# Tuning a minibinder against a WYL domain-containing protein

The starting design is a 90-residue helical minibinder. Its third and fourth helices, with the loop between them, lie across the strands of its target, a WYL domain-containing protein from Rhizobium meliloti.

Target sequence: MSFLLPDGVARWMGPLVISAVGLTVIFGNPITVQALCSGTHNCAIEWVGALSGWAALGGALLTIFVMTQQLEEQRRQSDFMTGNGSPDAYIALAVDQDEELLRWFPMLEIVVVNRNRRQLTIREFRFQSSDDRFDVFVKSVEQGGVERPMPLSMQLRTRYPHAHIAGKEEGQKAERCRILCHISERGEFRHFPQNPDLLRSIYMKVQLLGEYRDAINTPVALEAEANIQL

Starting design: SDEEKKLTKEAAEIILDVTKDYLDKTDDEDLKELRKKLEKARDDGDKEDFFKYGKKLLDKIRDGDLDKETYQKIGNGAVDAVKIIRKLEQ

Structure prediction before any mutation:
Amino acid sequence: MSFLLPDGVARWMGPLVISAVGLTVIFGNPITVQALCSGTHNCAIEWVGALSGWAALGGALLTIFVMTQQLEEQRRQSDFMTGNGSPDAYIALAVDQDEELLRWFPMLEIVVVNRNRRQLTIREFRFQSSDDRFDVFVKSVEQGGVERPMPLSMQLRTRYPHAHIAGKEEGQKAERCRILCHISERGEFRHFPQNPDLLRSIYMKVQLLGEYRDAINTPVALEAEANIQL
Amino acid sequence: SDEEKKLTKEAAEIILDVTKDYLDKTDDEDLKELRKKLEKARDDGDKEDFFKYGKKLLDKIRDGDLDKETYQKIGNGAVDAVKIIRKLEQ
Repeated sequence: MSFLLPDGVARWMGPLVISAVGLTVIFGNPITVQALCSGTHNCAIEWVGALSGWAALGGALLTIFVMTQQLEEQRRQSDFMTGNGSPDAYIALAVDQDEELLRWFPMLEIVVVNRNRRQLTIREFRFQSSDDRFDVFVKSVEQGGVERPMPLSMQLRTRYPHAHIAGKEEGQKAERCRILCHISERGEFRHFPQNPDLLRSIYMKVQLLGEYRDAINTPVALEAEANIQL
Repeated sequence: SDEEKKLTKEAAEIILDVTKDYLDKTDDEDLKELRKKLEKARDDGDKEDFFKYGKKLLDKIRDGDLDKETYQKIGNGAVDAVKIIRKLEQ
């Protein structure tokens, strides 16, 4: 197991190694010890004073490190209590049903959770896939049980959902929206390979871009990725 | 036909299996009713009831507060059922 705080430990390893080497050289060499102590009246007191300075520096740095960790944890707890949390996103497969044909076909769904008090707007997303046969475009945005479909002319072309997710209210679950997307394979929609034995694990990633509704329209970027089977 | 009933049972079983853990823990009576109706469609091999209640069950589950892993598991299962349903069309 790496130390609980690998980045923090790595920052301290340099000074610790230098200190250990320095102490080993000074105390591991009889000539050096004799030179340091042979000519002074208060050699031990002077040496303790020097080490006390390094100990104080080390203590101060450890205190700053611990205080930084405590402040970050307090900030996370305060963000939760005040509704100032970070938004989250994930993708999953979904299905849609053609009512006339009694047929299901696969869709991609992007779920965005707004844990922040500010309204979050997702303007657009970028799509990446490990298999370049696949592409996705927005069909509809669903929020609170209400579906807003994209215009039919745009449903096969757009990655601009313009989804508005209400801010989190105290004592309430965070608001979420679902961006339901058509999946194309080689430019064809609403069909799927007829060979059910051909399972493919496809890595898919979306990068969501938007902003909070605040005085400066603070920019927001989210990523969601998954390995899915189509 | 017998093949149609077999495929309907298979598709319904997939949906019931991937939703089982979530539905076992829920207190939502509408979800429990939809589960029972889908189980009946599975047992009878009733294609019309499968299409009537299967999607409704999945949609009602989507409205819940699912974690990422459960949501993705159910989605993958639903797409597996699509592959079986495509055989019903042929």

All structures and binding effects described here are computed, not measured. Each variant adds one mutation to the working design, the best so far, and is compared with it.

## 1. K83M

The binder's Lys83, on helix 4, rests against the target's Pro196. Is the K83M variant predicted to be a stronger binder?

No, it comes out weaker. Methionine reaches the target's Pro193, Pro196 and Leu199, while the binder's Ile85 loses touch with target Trp104. The added hydrophobic contact brings no net benefit, so lysine stays.

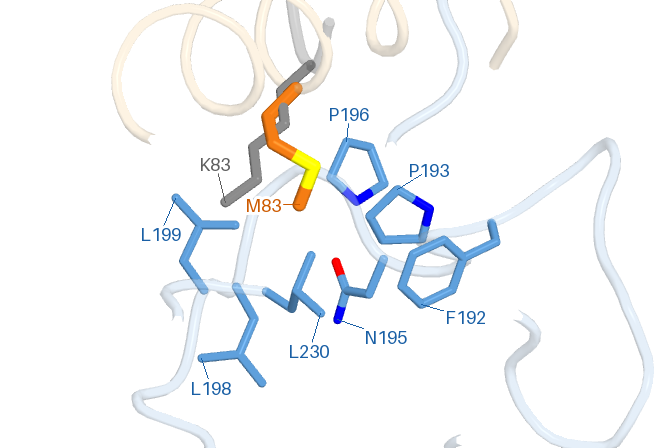
K83M near target Pro193, Pro196 and Leu199, with the old side chain gray, the new one orange and target residues blue. Each close-up shows one of several predicted models, with close polar atoms joined by dashes; the discussion ignores those that don't recur across predictions.

## 2. A78K

Ala78, on the binder's helix 4, packs against target Val95. Does A78K reduce the predicted affinity?

Yes, sharply, and the variant cannot be placed reliably on the target. A long, charged side chain probably fits poorly where a methyl group met a hydrophobic surface.

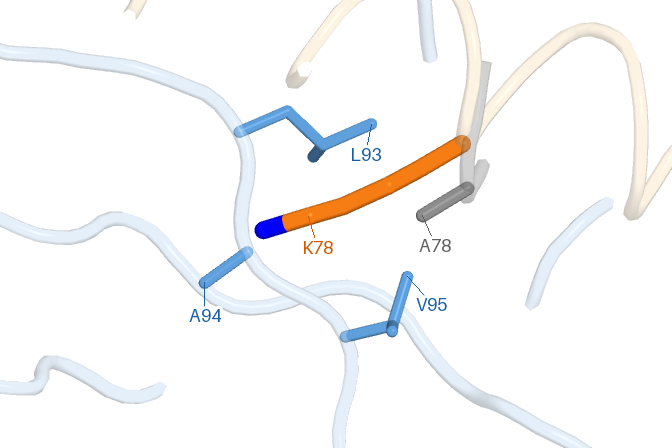
A78K beside target Leu93, Ala94 and Val95.

## 3. R62Q

The binder's Arg62, on helix 3, forms a salt bridge with target Glu109. It also makes a backbone hydrogen bond with target Arg178, whose positive charge lies close to its own. Is R62Q predicted to bind better, worse or the same?

Worse. Glutamine packs against Arg178 and hydrogen-bonds to it, but the salt bridge disappears, as does binder Ile85's contact with target Trp104. Pairing with Glu109 seems to be worth the nearby repulsion.

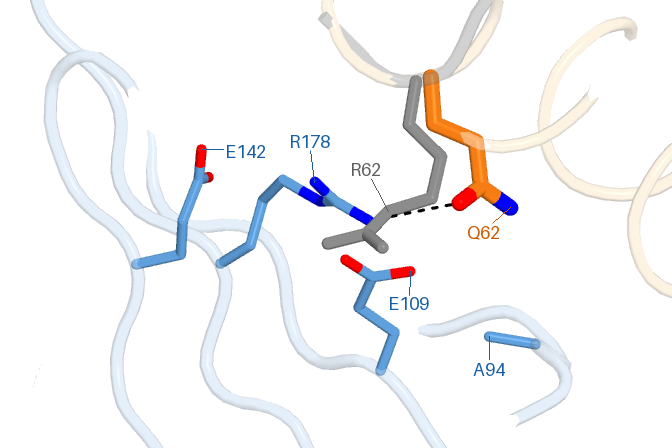
R62Q with target Glu109, Glu142 and Arg178.

## 4. V79N

Val79, on the binder's helix 4, sits against target Leu93 and Pro106. Does V79N make the binder less effective in the model?

Yes, far less. Asparagine keeps Leu93 and hydrogen-bonds to the backbone of target Asn227, but gives up Pro106. Elsewhere, the binder's Arg62 gains packing on target Glu109, its Gln90 bonds to the backbone of target Gln194, and its Lys55 leaves target Val95. New hydrogen bonds apparently cannot make up for putting a polar group on a hydrophobic patch.

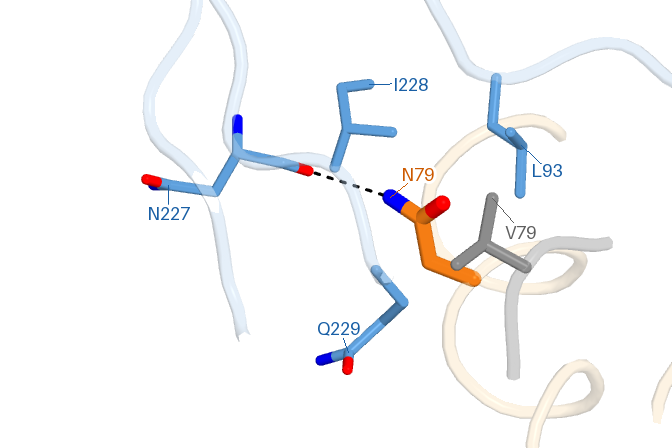
V79N near target Leu93 and Asn227, with the old binder superimposed on the new pose.

## 5. V79T

The same binder valine, over target Leu93 and Pro106, now becomes threonine, which is similar in shape. Is the V79T variant expected to bind more strongly?

No, it is far weaker, with no dependable pose. Threonine merely trades a methyl for a hydroxyl, which strengthens the inference that this position needs to be nonpolar.

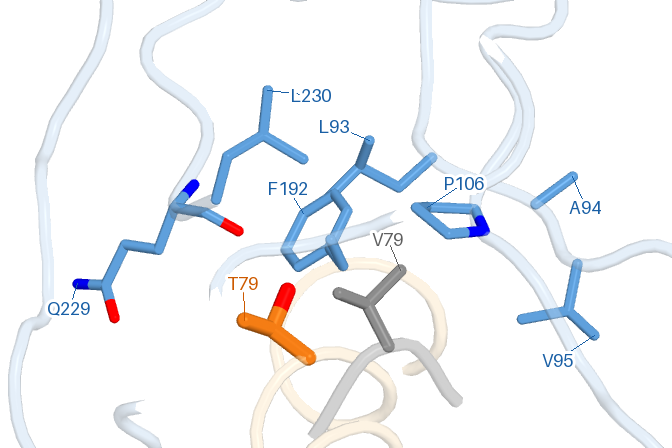
V79T overlaid on the earlier design's pose, near target Leu93, Pro106 and Phe192.

## 6. G75Y

The binder's Gly75, on helix 4, only grazes target Leu93. Does G75Y lower the computed affinity?

Yes, by a wide margin, and the binding arrangement becomes uncertain. A glycine with little contact need not mark a hole to fill: the helix may run too close to the target to admit a ring.

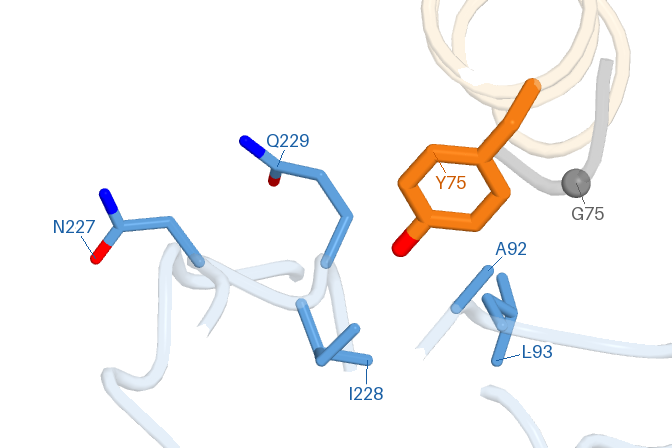
G75Y with target Ala92, Leu93 and Asn227.

## 7. K83L

Binder Lys83, against target Pro196, is replaced by a branched hydrophobic residue. Is predicted binding with K83L better, worse or unchanged?

Worse. Leucine meets target Phe192 and Leu199 instead of Pro196, and binder Ile85 again parts from target Trp104. As with methionine, a greasier side chain does not help, perhaps because this spot is partly exposed to water.

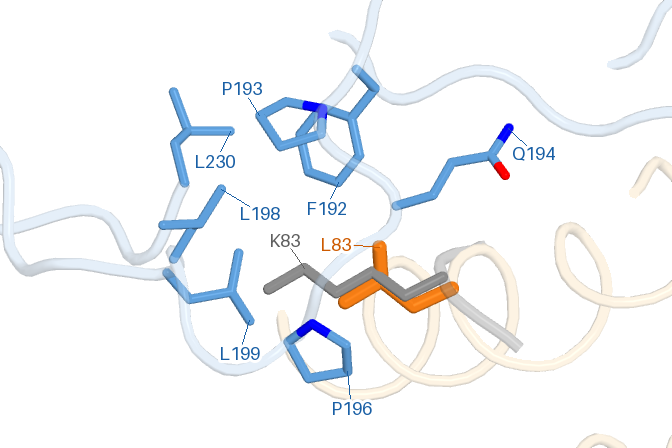
K83L among target Phe192, Pro196 and Leu199.

## 8. F51E

The binder's Phe51, on helix 3, packs against target Leu102, Arg103 and Trp104 and makes a backbone hydrogen bond with target Gln97. Does F51E leave the modelled binder less effective?

No, it is more effective, and F51E enters the working design. Of those partners, glutamate keeps only Trp104. The binder's Arg86 gains a hydrogen bond to the Trp104 backbone, though it also nears the like charge of Arg103. Binder Lys55 loses target Val95, and binder Ile85 loses Trp104.

The contacts do not readily explain the gain, although an acid may suit the neighborhood of Arg103. Since the Ile85 contact vanishes here too, its loss is a doubtful explanation for the earlier setbacks.

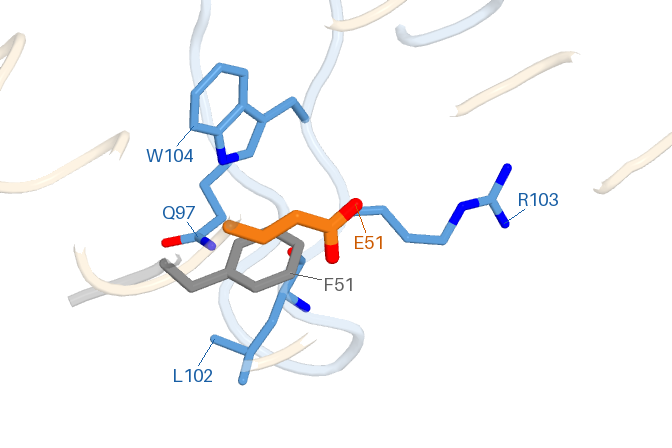
F51E with target Gln97, Leu102, Arg103 and Trp104.

## 9. R62M

In the new working design, binder Arg62 retains its salt bridge to target Glu109 and its backbone hydrogen bond with target Arg178. Does the R62M variant bind more tightly in the prediction?

No, it binds more weakly. Methionine only brushes target Leu93, Glu109 and Arg178. Like glutamine, it offers length without charge, which again suggests that the salt bridge matters.

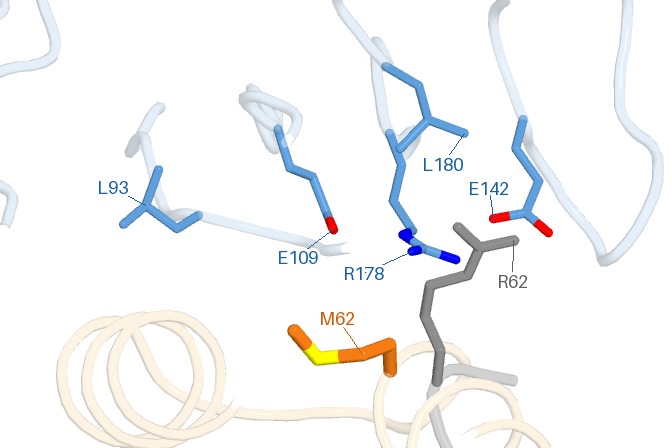
R62M near target Leu93, Glu109 and Arg178.

## 10. V82L

The binder's Val82, on helix 4, nestles among target Val95, Trp104 and Phe192. Does V82L cut the expected affinity?

Yes, severely, leaving no trustworthy model of the complex. Leucine is hydrophobic too, so the likely problem is fit: it is longer and branches farther from the backbone.

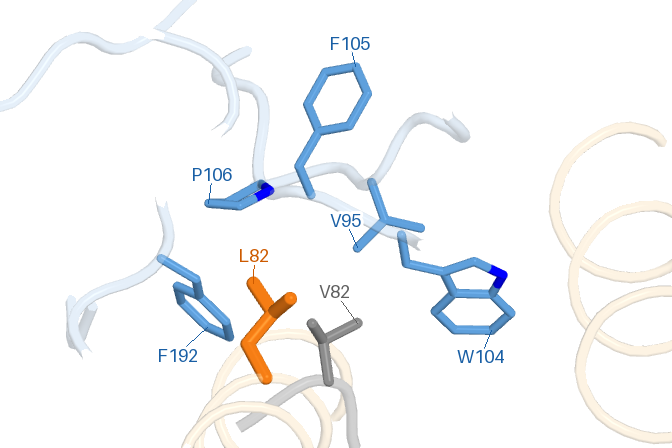
V82L overlaid on the earlier design's pose, near target Val95, Trp104 and Phe192.

## 11. K83P

Binder Lys83 now lies against target Phe192 and Leu230. Should we expect K83P to bind better, worse or about the same?

Far worse, according to the model, which settles on no convincing pose. Proline lacks the backbone NH that a helix needs, so it probably distorts helix 4 as well as removing lysine's reach and charge.

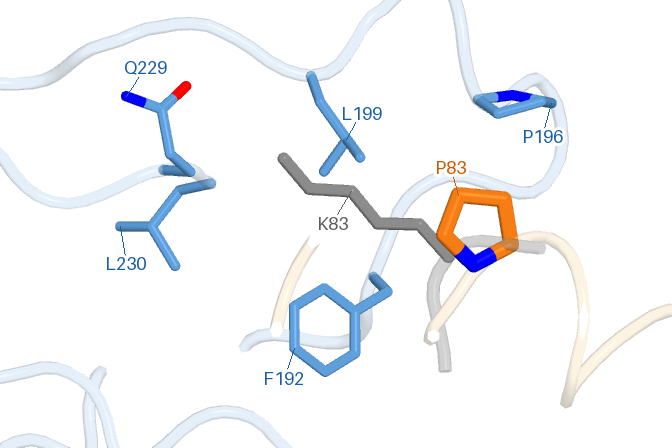
K83P near target Phe192, Pro196 and Leu230.

## 12. K55S

In the working design, the binder's Lys55, on helix 3, forms a salt bridge with target Asp96 and lies along target Trp104. Does K55S make for a less effective binder in the prediction?

Yes, much less effective, and its position on the target is unclear. Serine is short and neutral, so it presumably gives up both the charge pairing and the packing.

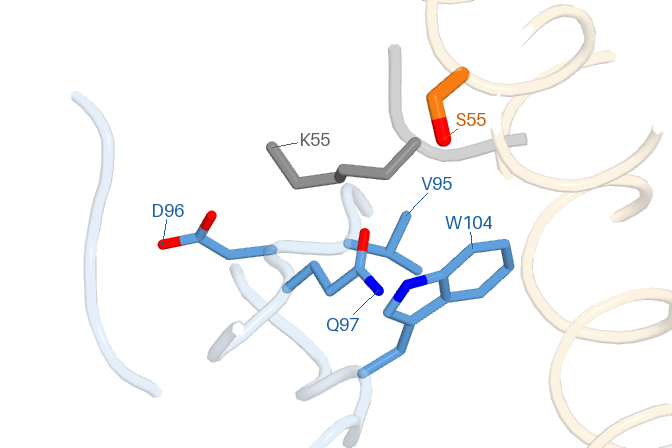
K55S with target Asp96, Gln97 and Trp104.

## 13. E51D

The binder's Glu51 packs against target Trp104, and aspartate would shorten it by one methylene. Is the E51D variant a stronger binder in the model?

Yes, stronger, and the working design takes up E51D. Aspartate packs against target Gln97 and Trp104 and hydrogen-bonds to both. The charge is unchanged, so the shorter chain probably holds the carboxylate in a better position.

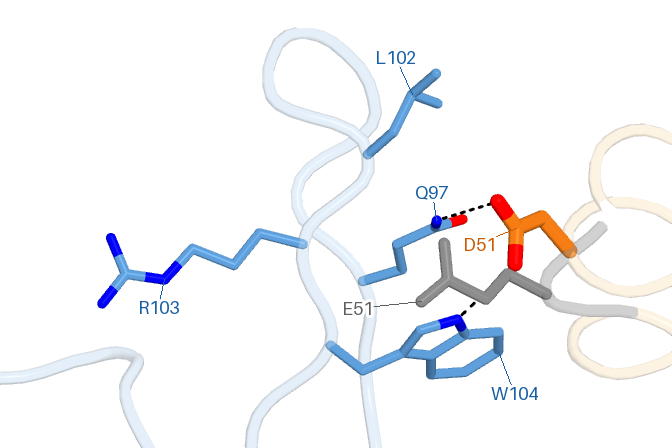
E51D with target Gln97, Arg103 and Trp104.

## 14. G54W

Gly54, on the binder's helix 3, makes only glancing contact with target Trp104. Does G54W diminish the predicted affinity?

Yes, greatly. The new ring does pack against Trp104, but binder Asp51 loses its hydrogen bond to that residue and all contact with target Gln97. The added bulk seems to displace a more valuable arrangement one helical turn away.

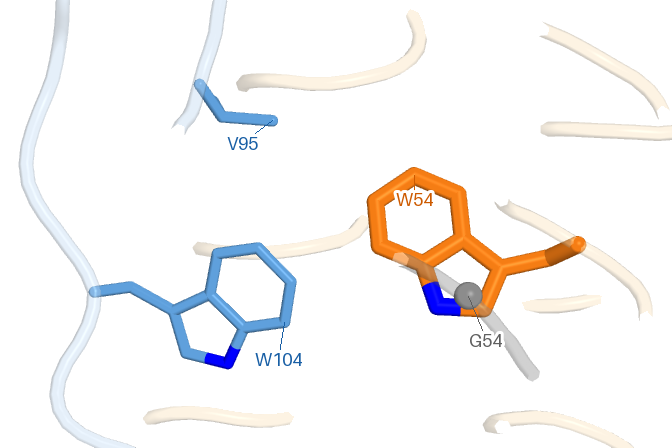
G54W beside target Val95 and Trp104.

## 15. K83M

With Asp51 in place, binder Lys83 still touches target Phe192 and Leu230. Is K83M on this background modelled as better, worse or the same?

Far worse. Methionine spreads over target Phe192, Pro193, Pro196 and Leu199 but leaves Leu230, while binder Arg86 gains a hydrogen bond to the Phe192 backbone. The contacts alone do not account for so large a drop.

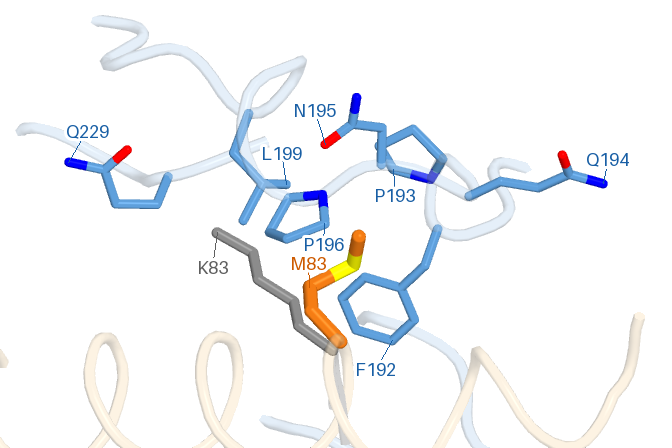
K83M among target Phe192, Pro193, Pro196 and Leu199.

## 16. K68Y

The binder's Lys68, early in helix 4, leans on target Tyr90. Does K68Y make the binder less effective by computation?

Yes, less effective. Tyrosine packs on the same residue and finds no new partner, so it may be giving up a useful charge for nothing, though the contacts leave the cause open.

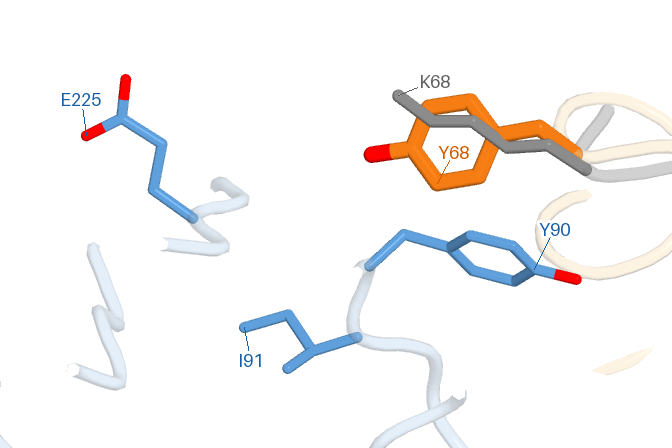
K68Y beside target Tyr90 and Ile91.

## The resulting design and what the target asks for

The best design overall differs from the start only by F51D, reached through F51E and then E51D. It is predicted to bind better than the starting design, and its interface is modelled with confidence.

Final design: SDEEKKLTKEAAEIILDVTKDYLDKTDDEDLKELRKKLEKARDDGDKEDFDKYGKKLLDKIRDGDLDKETYQKIGNGAVDAVKIIRKLEQ

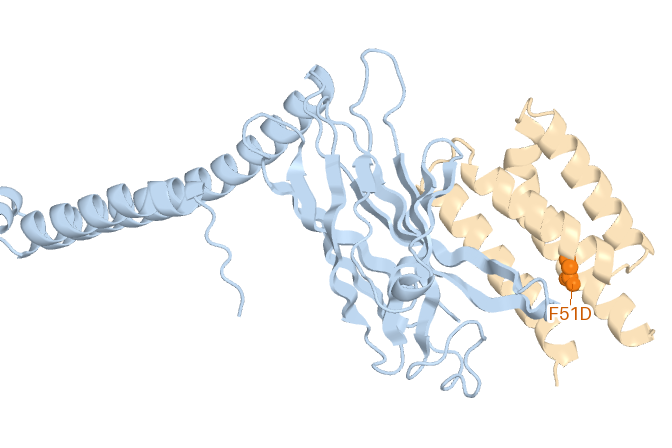
The whole final complex, with the target pale blue, the binder pale orange and the changed side chain as orange spheres.

The predictions favor a close fit around the target's Trp104. On binder helix 3, that means a short acid at 51 to hydrogen-bond with Trp104 and target Gln97, lysine at 55 to pair with target Asp96, and arginine at 62 to pair with target Glu109.

On helix 4, they favor compact nonpolar residues: Ala78, Val79 and Val82 cover the patch formed by target Leu93, Val95, Trp104 and Phe192. Lysine is preferred to every replacement tried at binder positions 68 and 83.

Other modelled contacts go untested by mutation. Binder Asp65 pairs with target Lys173 and Arg176, binder Tyr71 hydrogen-bonds to target Glu109, and binder Glu89 pairs with target Arg103.

The predictions argue against large rings at the binder's glycines 54 and 75, lysine at 78, polar groups at 79, extra length at 82, proline at 83, and neutral replacements at 55 and 62. On this surface, matched size and charge appear to count for more than added hydrophobic contact.